# Designing a minibinder for citrate lyase holo-[acyl-carrier protein] synthase

## The target and its site

The target was citrate lyase holo-[acyl-carrier protein] synthase from Anaerococcus, an enzyme that attaches the prosthetic group to the carrier subunit of citrate lyase. Its site combined nonpolar residues, including leucine, valine and proline, with several arginines and lysines.

Target sequence: MGKYFKGKTYVDLKEVLENRDRRRKRIRKKLLIHPEKTVISYKLNIPGPEKINSGLVAIFDRGLKEITDKIKELAWDFEISEIWEAKTGKEAIILVDGDGFDVKRAMVDIEEGSSLARLFDIDVSRKGYDISRKDLGLSERKCLICDKPVTSCARSRRHSVEEMQACIEKILEDYLS

Starting binder, 66 residues: MDELIKEVKEAIKMLTEENMDEHARILARDEERYLAGEISDEELEKALHEAQYYYIYLLEFEDADR

Modelled complex:
């Protein structure tokens, strides 16, 4: 089997949906307390039941550094408000003193900057509004394996979970080498 | 009611609501084969889990893009 995807940690649909609900509540709470802030919710989008392992943690930490480096480069103040690690994955919430659309554009630049970054899921919210790629006139996220929209590949079952995990293993080998 | 069949029917509903018609069709076919005695509990459960993981994967991307 793969070096990192060994099936040691397993989540089911209920656990993922409950975590998704908790994530949304965390974001809403931050926006309520800090209505003037832009909120970044960062996680990885990983196919299959294994959402956490040492390789995925390394990828997450690299993406968090890329996010914070970009924020500093653009001279925005920020605070990493929460970081947590669970069997559903590692996630962070970051509060940023920047315009929501400017922040979203910067985060999309990160997501499009490398094959590794196709695993990043960097969501940007303002009070009462989630800012999307569509709001900026940008194309959908690309599939991990090919350049087609990821949603199209997932709906059509174009790639198996095993193929996608193997692709992630290759990305990890290149990154950690 | 069989808990596995209940889960399969709920998954088919969720897949249909998300326009994952190919996944819903495949799972519905596997449910029919199960009820006809053509595949095992384990085979149906595997089919269910595969559909659920694609559903989760798609959902995570659509959340980010909405």
């Amino acid at each position: 089997m793969g070096k990192y995807f060994k099936g040691k940690t397993y989540v089911d649909l209920k656990e993922v949906l409950e975590n998704r609900d908790r994530r949304r509540k965390r974001i809403r709470k931050k926006l309520l307390i800090h209505p003037e802030k832009t909120v970044i919710s960062y996680k990885l989008n990983i196919p299959g039941p294994e959402k956490i392992n040492s390789g995925l943690v390394a990828i997450f930490d690299r993406g968090l550094k890329e996010i914070t480096d970009k924020i500093k480069e653009l001279a925005w103040d920020f605070e990493i408000s929460e970081i947590w690690e669970a069997k559903t994955g590692k996630e962070a919430i970051i509060l940023v003193d920047g315009d929501g659309f400017d922040v979203k554009r910067a985060m999309v630049d990160i997501e499009e900057g490398s094959s590794l970054a196709r695993l990043f899921d960097i969501d940007v919210s303002r009070k009462g509004y989630d800012i999307s790629r569509k709001d900026l006139g940008l194309s959908e996220r690309k599939c991990l394996i090919c350049d087609k929209p990821v949603t199209s590949c997932a709906r059509s079952r174009r790639h198996s979970v095993e193929e996608m995990q193997a692709c992630i293993e290759k990305i990890l080998e290149d990154y950690l080498s | 009611m069989d808990e596995l069949i209940k889960e399969v029917k709920e998954a088919i509903k969720m897949l249909t609501e998300e326009n994952m018609d190919e996944h819903a069709r495949i799972l519905a076919r596997d449910e029919e084969r199960y009820l006809a005695g053509e595949i095992s509990d384990e085979e149906l459960e595997k089919a269910l889990h595969e559909a659920q993981y694609y559903y989760i994967y798609l959902l995570e991307f659509e959340d980010a893009d909405r």

The binder laid its third helix across target Leu13, Pro47 and Val150, while its first two helices reached target Arg155 and Arg157. All structures and binding effects described here were computed, and none was measured. Each design was built on, and compared with, the best one so far, called the reference.

## Helix 3 and its neighbours

The first design combined E18Y in helix 1 with L58H in helix 3 and was predicted to be damaging. Binder position 18 kept its backbone hydrogen bond to target Arg155. Binder Leu58 had rested against target Thr151 and Arg155, whereas histidine hydrogen-bonded to the arginine but left the threonine. The new bond may have been poor compensation for nonpolar contact.

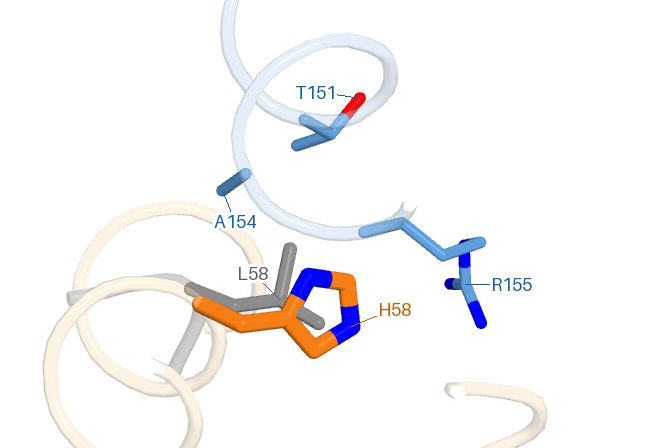
L58H is shown beside target Thr151, Ala154 and Arg155, with the old side chain gray, the new one orange and target residues blue. These views use one predicted model apiece and draw its polar contacts as dashes; the text goes by what most predictions agree on, which may be fewer bonds.

L35K with Y54Q was predicted to be advantageous, and this design became the reference. Binder position 35, in helix 2, made no lasting target contact. In helix 3, Gln54 preserved the tyrosine's hydrogen bond to the backbone of target His159 but lay against Val161 instead of Arg157. Binder Glu50 also exchanged its salt bridge with target Arg157 for contacts with Ser160 and Val161. The slimmer glutamine probably let the helix settle against this loop, although it was not tested alone.

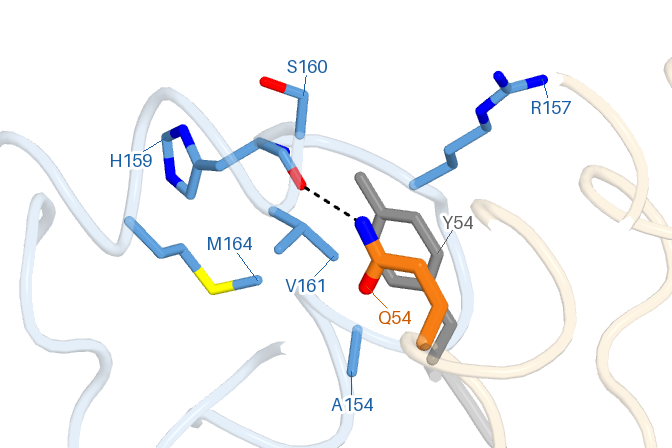
Y54Q is shown with target Arg157, His159, Ser160 and Val161.

The pairing of H23E in helix 2 and E60Y was predicted to be severely damaging, and no reliable binding arrangement emerged. In the reference, binder His23 had hydrogen-bonded to the backbone of target Ala154 and touched Arg157, while binder Glu60 had formed a salt bridge with target Lys43. Tyrosine could not supply that charge, but either mutation might have been responsible.

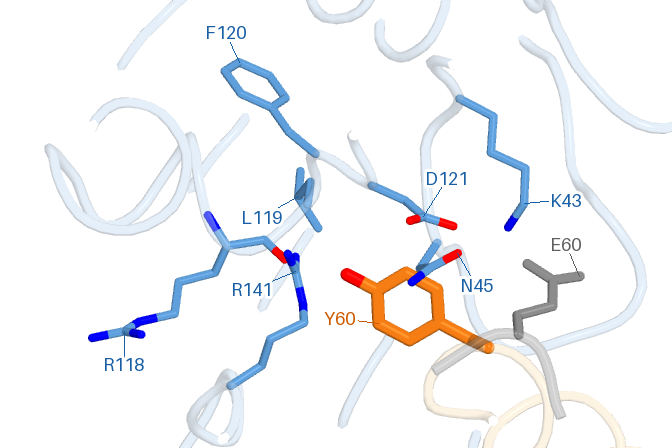
E60Y, overlaid on the reference's pose, is shown near target Lys43, Asn45 and Asp121.

Together, E18L and Y53R were predicted to be tolerated, leaving the reference in place. Binder Leu18 retained the bond to target Arg155, as a main-chain interaction can after a side-chain change. Binder Arg53 lost the tyrosine's hydrogen bonds to target Tyr10 and Val11 but still covered Gly48 and Pro49. Those bonds therefore seemed dispensable, though new binder contacts with target Leu13 and Arg20 may have offset their loss.

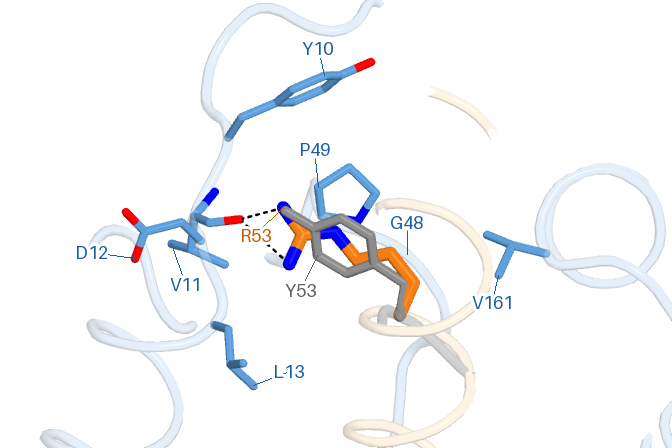
Y53R is shown with target Tyr10, Val11, Gly48 and Pro49.

## Charged and nonpolar positions on the binding face

A design carrying N19R, E22R, E50Q and D65G was predicted to be highly damaging. Arg19, in the binder's first loop, brought positive charge close to target Arg155, and binder Arg22 only grazed the target where glutamate had contacted Ser156. Binder Gln50 left target Ser160 and Val161 for a hydrogen bond to Glu162, while binder Gly65 lost contact with target Arg141. Repulsion and lost packing plausibly both contributed.

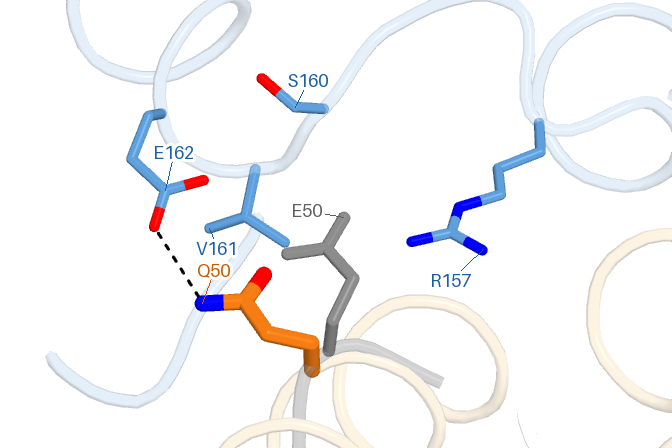
E50Q is shown beside target Ser160, Val161 and Glu162.

For I26L and E60K, the predicted effect was damaging. Binder Leu26, in helix 2, touched target Arg157 just as isoleucine had. The charge reversal at binder position 60, however, removed the salt bridge to target Lys43 and placed a lysine near target Lys51. This was the likelier cause, since a favorable charge pair had become a repulsive one.

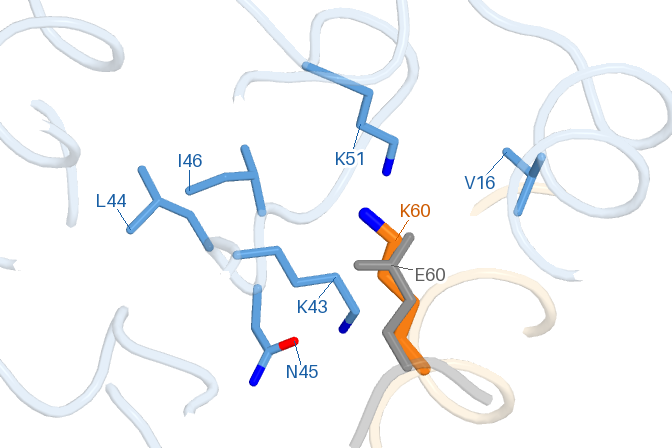
E60K is shown near target Lys43, Asn45 and Lys51.

Combining I26M, Q54E, L58K and E60K was predicted to be severely damaging, and the binder could not be placed with confidence. Besides repeating the reversal at position 60, the design put a positive charge where binder Leu58 had touched target Arg155. Binder Glu54 also lacked the amide with which glutamine could donate a hydrogen bond to target His159. The part played by Met26 was unknown.

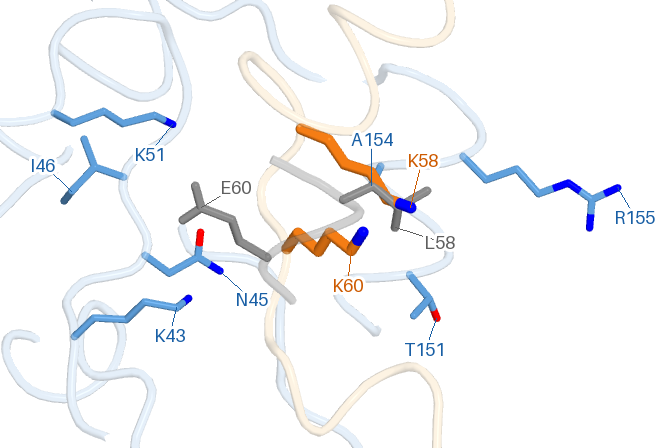
E60K and L58K are shown with target Lys43, Lys51, Thr151 and Arg155.

Y57W and L59R were predicted to be tolerated, with no clear gain, and were not retained. Binder Trp57 kept the tyrosine's contacts with target Ile46, Pro47, Val150 and Met164 and extended to Asn45 and Leu144. This largely nonpolar patch evidently had room for a bigger ring. Binder position 59 only brushed target Arg20 as either leucine or arginine, which may explain why the added charge mattered little.

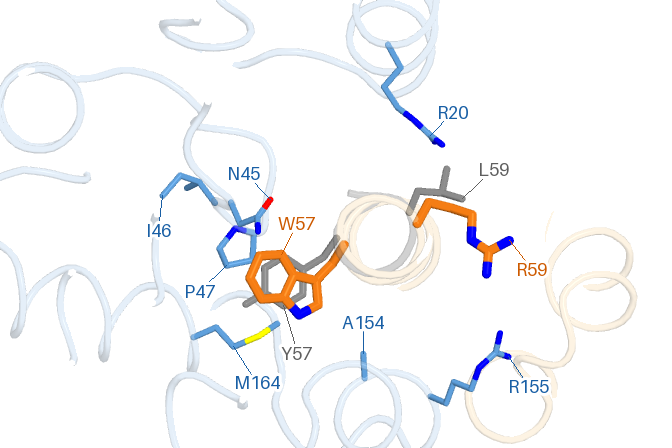
Y57W and L59R are shown with target Arg20, Ile46, Pro47 and Met164.

Introducing I26D and L58E was predicted to be highly damaging. Binder Asp26 gained a salt bridge with target Arg157, but binder Glu58 lost the leucine's contact with target Thr151 and formed no bridge to Arg155. The bond from binder Glu18 to that arginine also disappeared. Both positions may have been better served by nonpolar packing, because an arginine offers a hydrocarbon stem as well as a charged tip.

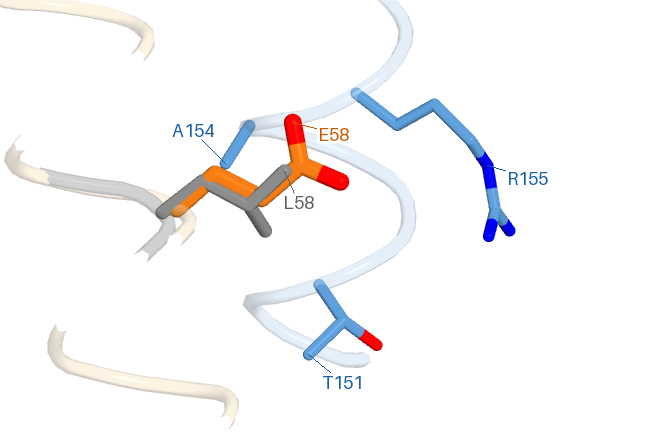
L58E is shown beside target Thr151, Ala154 and Arg155.

E50Q, this time with D65Y, was predicted to be damaging. Binder Gln50 again bonded to target Glu162 at the expense of Ser160 and Val161. Near the binder's C terminus, Tyr65 lay against target Arg133, Lys134 and Glu140 instead of Arg141. The repeated shift suggested that glutamate held the Val161 loop better, although the tyrosine could have shared the cost.

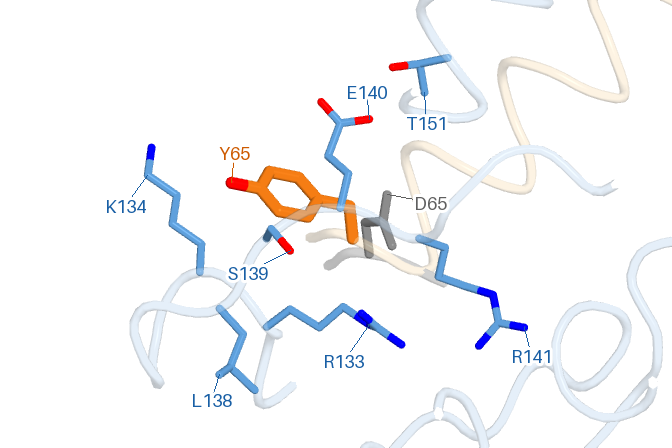
D65Y is shown with target Arg133, Lys134, Glu140 and Arg141.

## The face toward target Arg141 and Arg155

The helix 3 mutations H49S, L58F, F61E and A64G were predicted to be advantageous, and all four entered the reference. Binder Phe58 covered target Thr151, Ala154 and Arg155, as leucine had, but offered a broad ring. Binder Glu61 kept the phenylalanine's contacts with target Asn45 and Val150, adding a hydrogen bond to Asn45 and salt bridges to Arg118 and Arg141. Binder positions 49 and 64 had little contact before or after. An acid among arginines offered a plausible explanation, but no mutation was isolated.

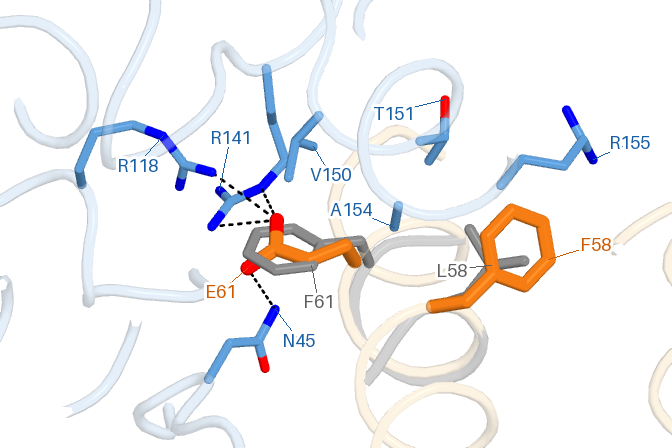
F61E and L58F are shown with target Asn45, Arg118, Arg141, Thr151 and Arg155.

With N19Y, H23Q, I56T and E62A, the predicted result was highly damaging. Binder Tyr19 gained contact with target Arg155, but binder Ala62 could not keep the glutamate's salt bridge to it, and binder Glu18 traded its backbone bond there for a salt bridge. Binder Gln23 bonded to target Arg157 instead of Ala154. Binder Thr56 still touched target Leu13 and Val16, though with a smaller, more polar side chain. The loss could not be assigned to any one change.

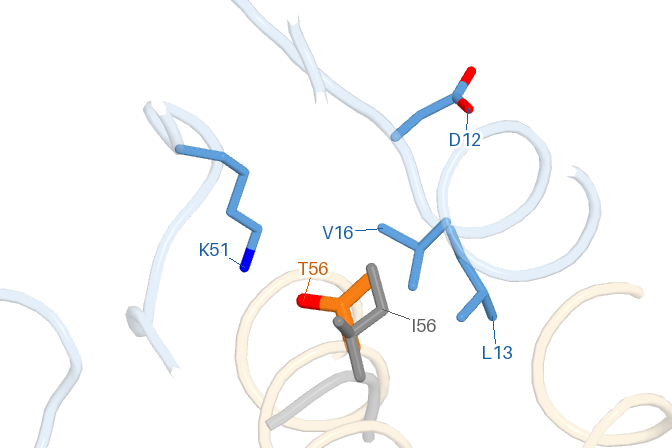
I56T is shown beside target Leu13 and Val16.

## Helix 3 and the target's loops

The set E50K, Y53H, Y57E and F58L was predicted to be severely damaging, yielding no dependable model of the complex. Binder Tyr57 had occupied the patch formed by target Pro47, Val150 and Met164, where a carboxylate would probably have been poorly accommodated. The design also reversed the binder's charge beside target Val161 and shrank the side chains facing target Pro49 and Thr151.

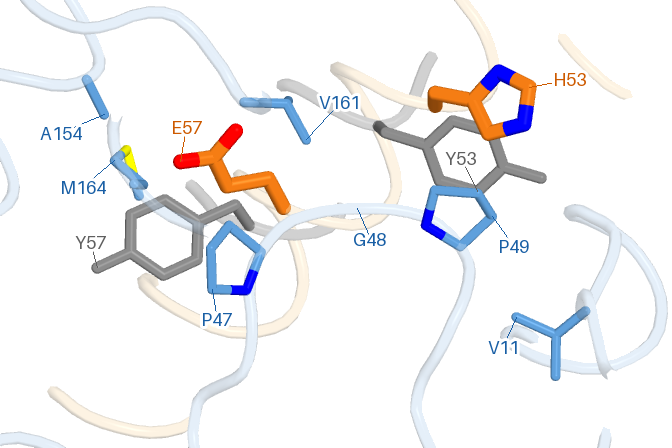
Y57E and Y53H are shown with target Pro47, Gly48, Pro49 and Met164.

Q54L together with R66F was predicted to be damaging. Binder Leu54 still touched target Val161 but could not hydrogen-bond to His159. At the binder's terminus, Phe66 lay against target Asp130, losing the arginine's salt bridge to it and the backbone bond to Lys104. Relief of a like-charge contact with target Arg24 apparently did not make up for these losses.

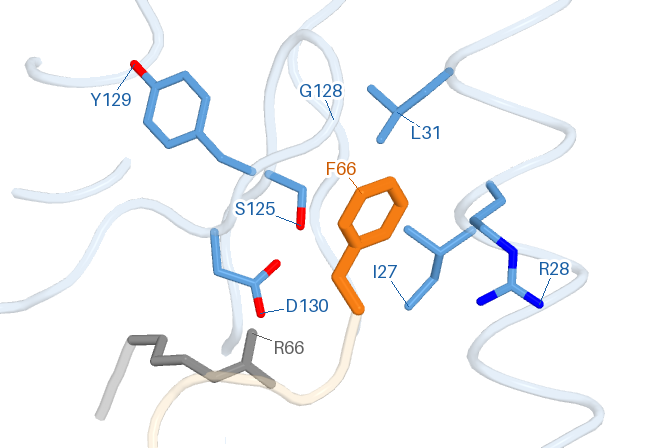
R66F is shown near target Tyr129 and Asp130, with the reference binder overlaid on the new pose.

Substituting E22L and Q54N was predicted to be highly damaging. Binder Asn54 touched target Arg157 and lost both His159 and Val161, suggesting that its amide, one methylene closer to the backbone, fell short. Binder Leu22 gave up the glutamate's contact with target Arg157, and binder Glu18 and Met20 lost theirs with target Arg155, so the disturbance extended beyond helix 3.

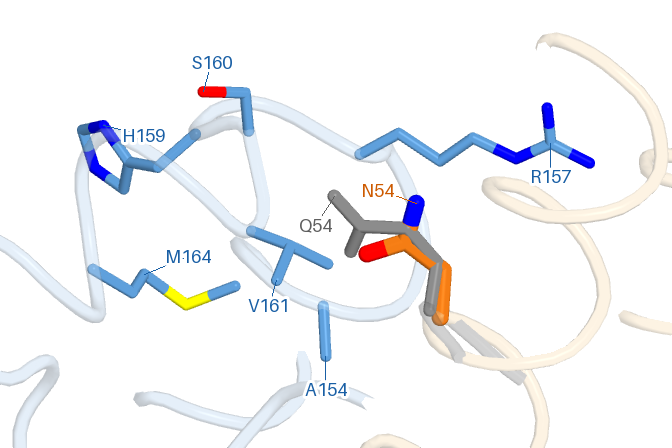
Q54N is shown with target Arg157, His159 and Val161.

Y53F and D65N were predicted to be advantageous and were carried forward. Without its hydroxyl, the binder's ring at position 53 lost the hydrogen bond to target Val11 but packed against Val11 and Asp12 as well as Gly48 and Pro49. Binder Asn65 kept the aspartate's contacts, including a bond to the backbone of target Arg141, without placing negative charge beside target Glu140. Either change could have helped, and the gain came despite binder Arg66 losing its salt bridge.

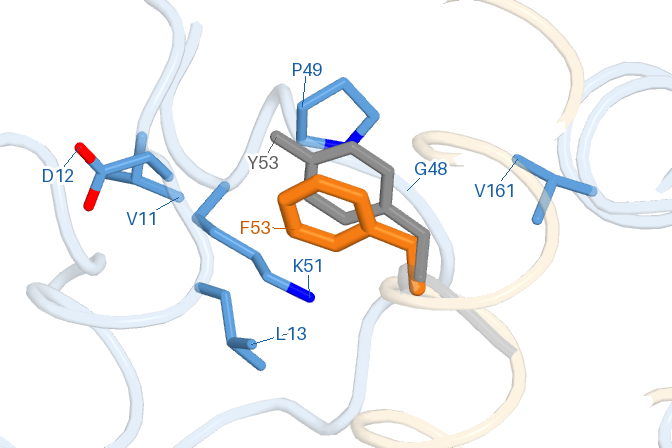
Y53F is shown with target Val11, Asp12, Gly48 and Pro49.

T16K and N19D were predicted to be tolerated, and the reference stood. Binder position 16, in helix 1, made no lasting target contact. Binder Asp19, like asparagine, only skimmed target Arg155, so its complementary charge seemed to find little use.

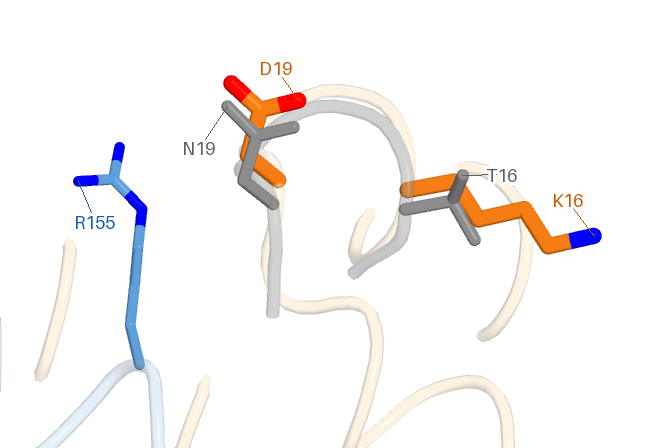
N19D and T16K are shown with target Arg155.

## The whole interface

The best design carried L35K, H49S, Y53F, Y54Q, L58F, F61E, A64G and D65N. It was predicted to be strongly advantageous relative to the start, and its interface was modelled with confidence.

Final binder: MDELIKEVKEAIKMLTEENMDEHARILARDEERYKAGEISDEELEKALSEAQFQYIYFLEEEDGNR

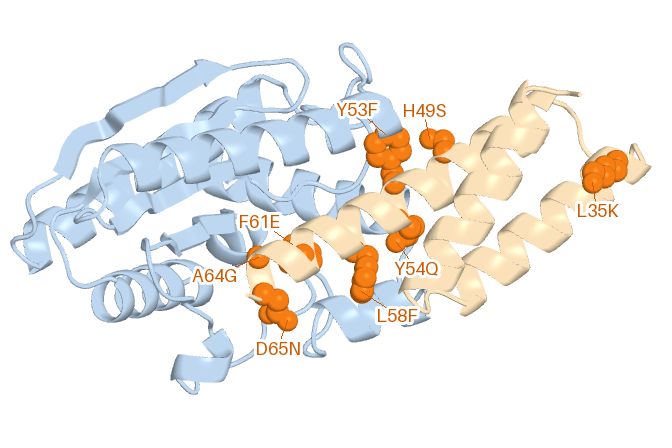
The final complex is shown with the target pale blue, the binder pale orange and the mutated side chains as orange spheres.

The predictions favored a nonpolar center on binder helix 3: phenylalanine at 53 over target Gly48 and Pro49, isoleucine at 56 against Leu13 and Val16, tyrosine or tryptophan at 57 against Pro47, Val150 and Met164, and phenylalanine at 58 over Thr151 and Arg155. Around it, they favored acids at binder positions 60, 61 and 63, facing target Lys43, Arg141 and the Arg20 and Arg24 pair, respectively. Binder Glu50, Gln54, His23 and Asn65 suited the target's exposed backbone, while binder Ile26 lay against target Arg157.

Because mutations came in groups, these preferences remained inferences. The predictions argued against charges at binder positions 57 and 58, positive residues at 19 or 60, and replacing Gln54 with a shorter or nonpolar side chain. A new salt bridge appeared most useful where it preserved the packing already present.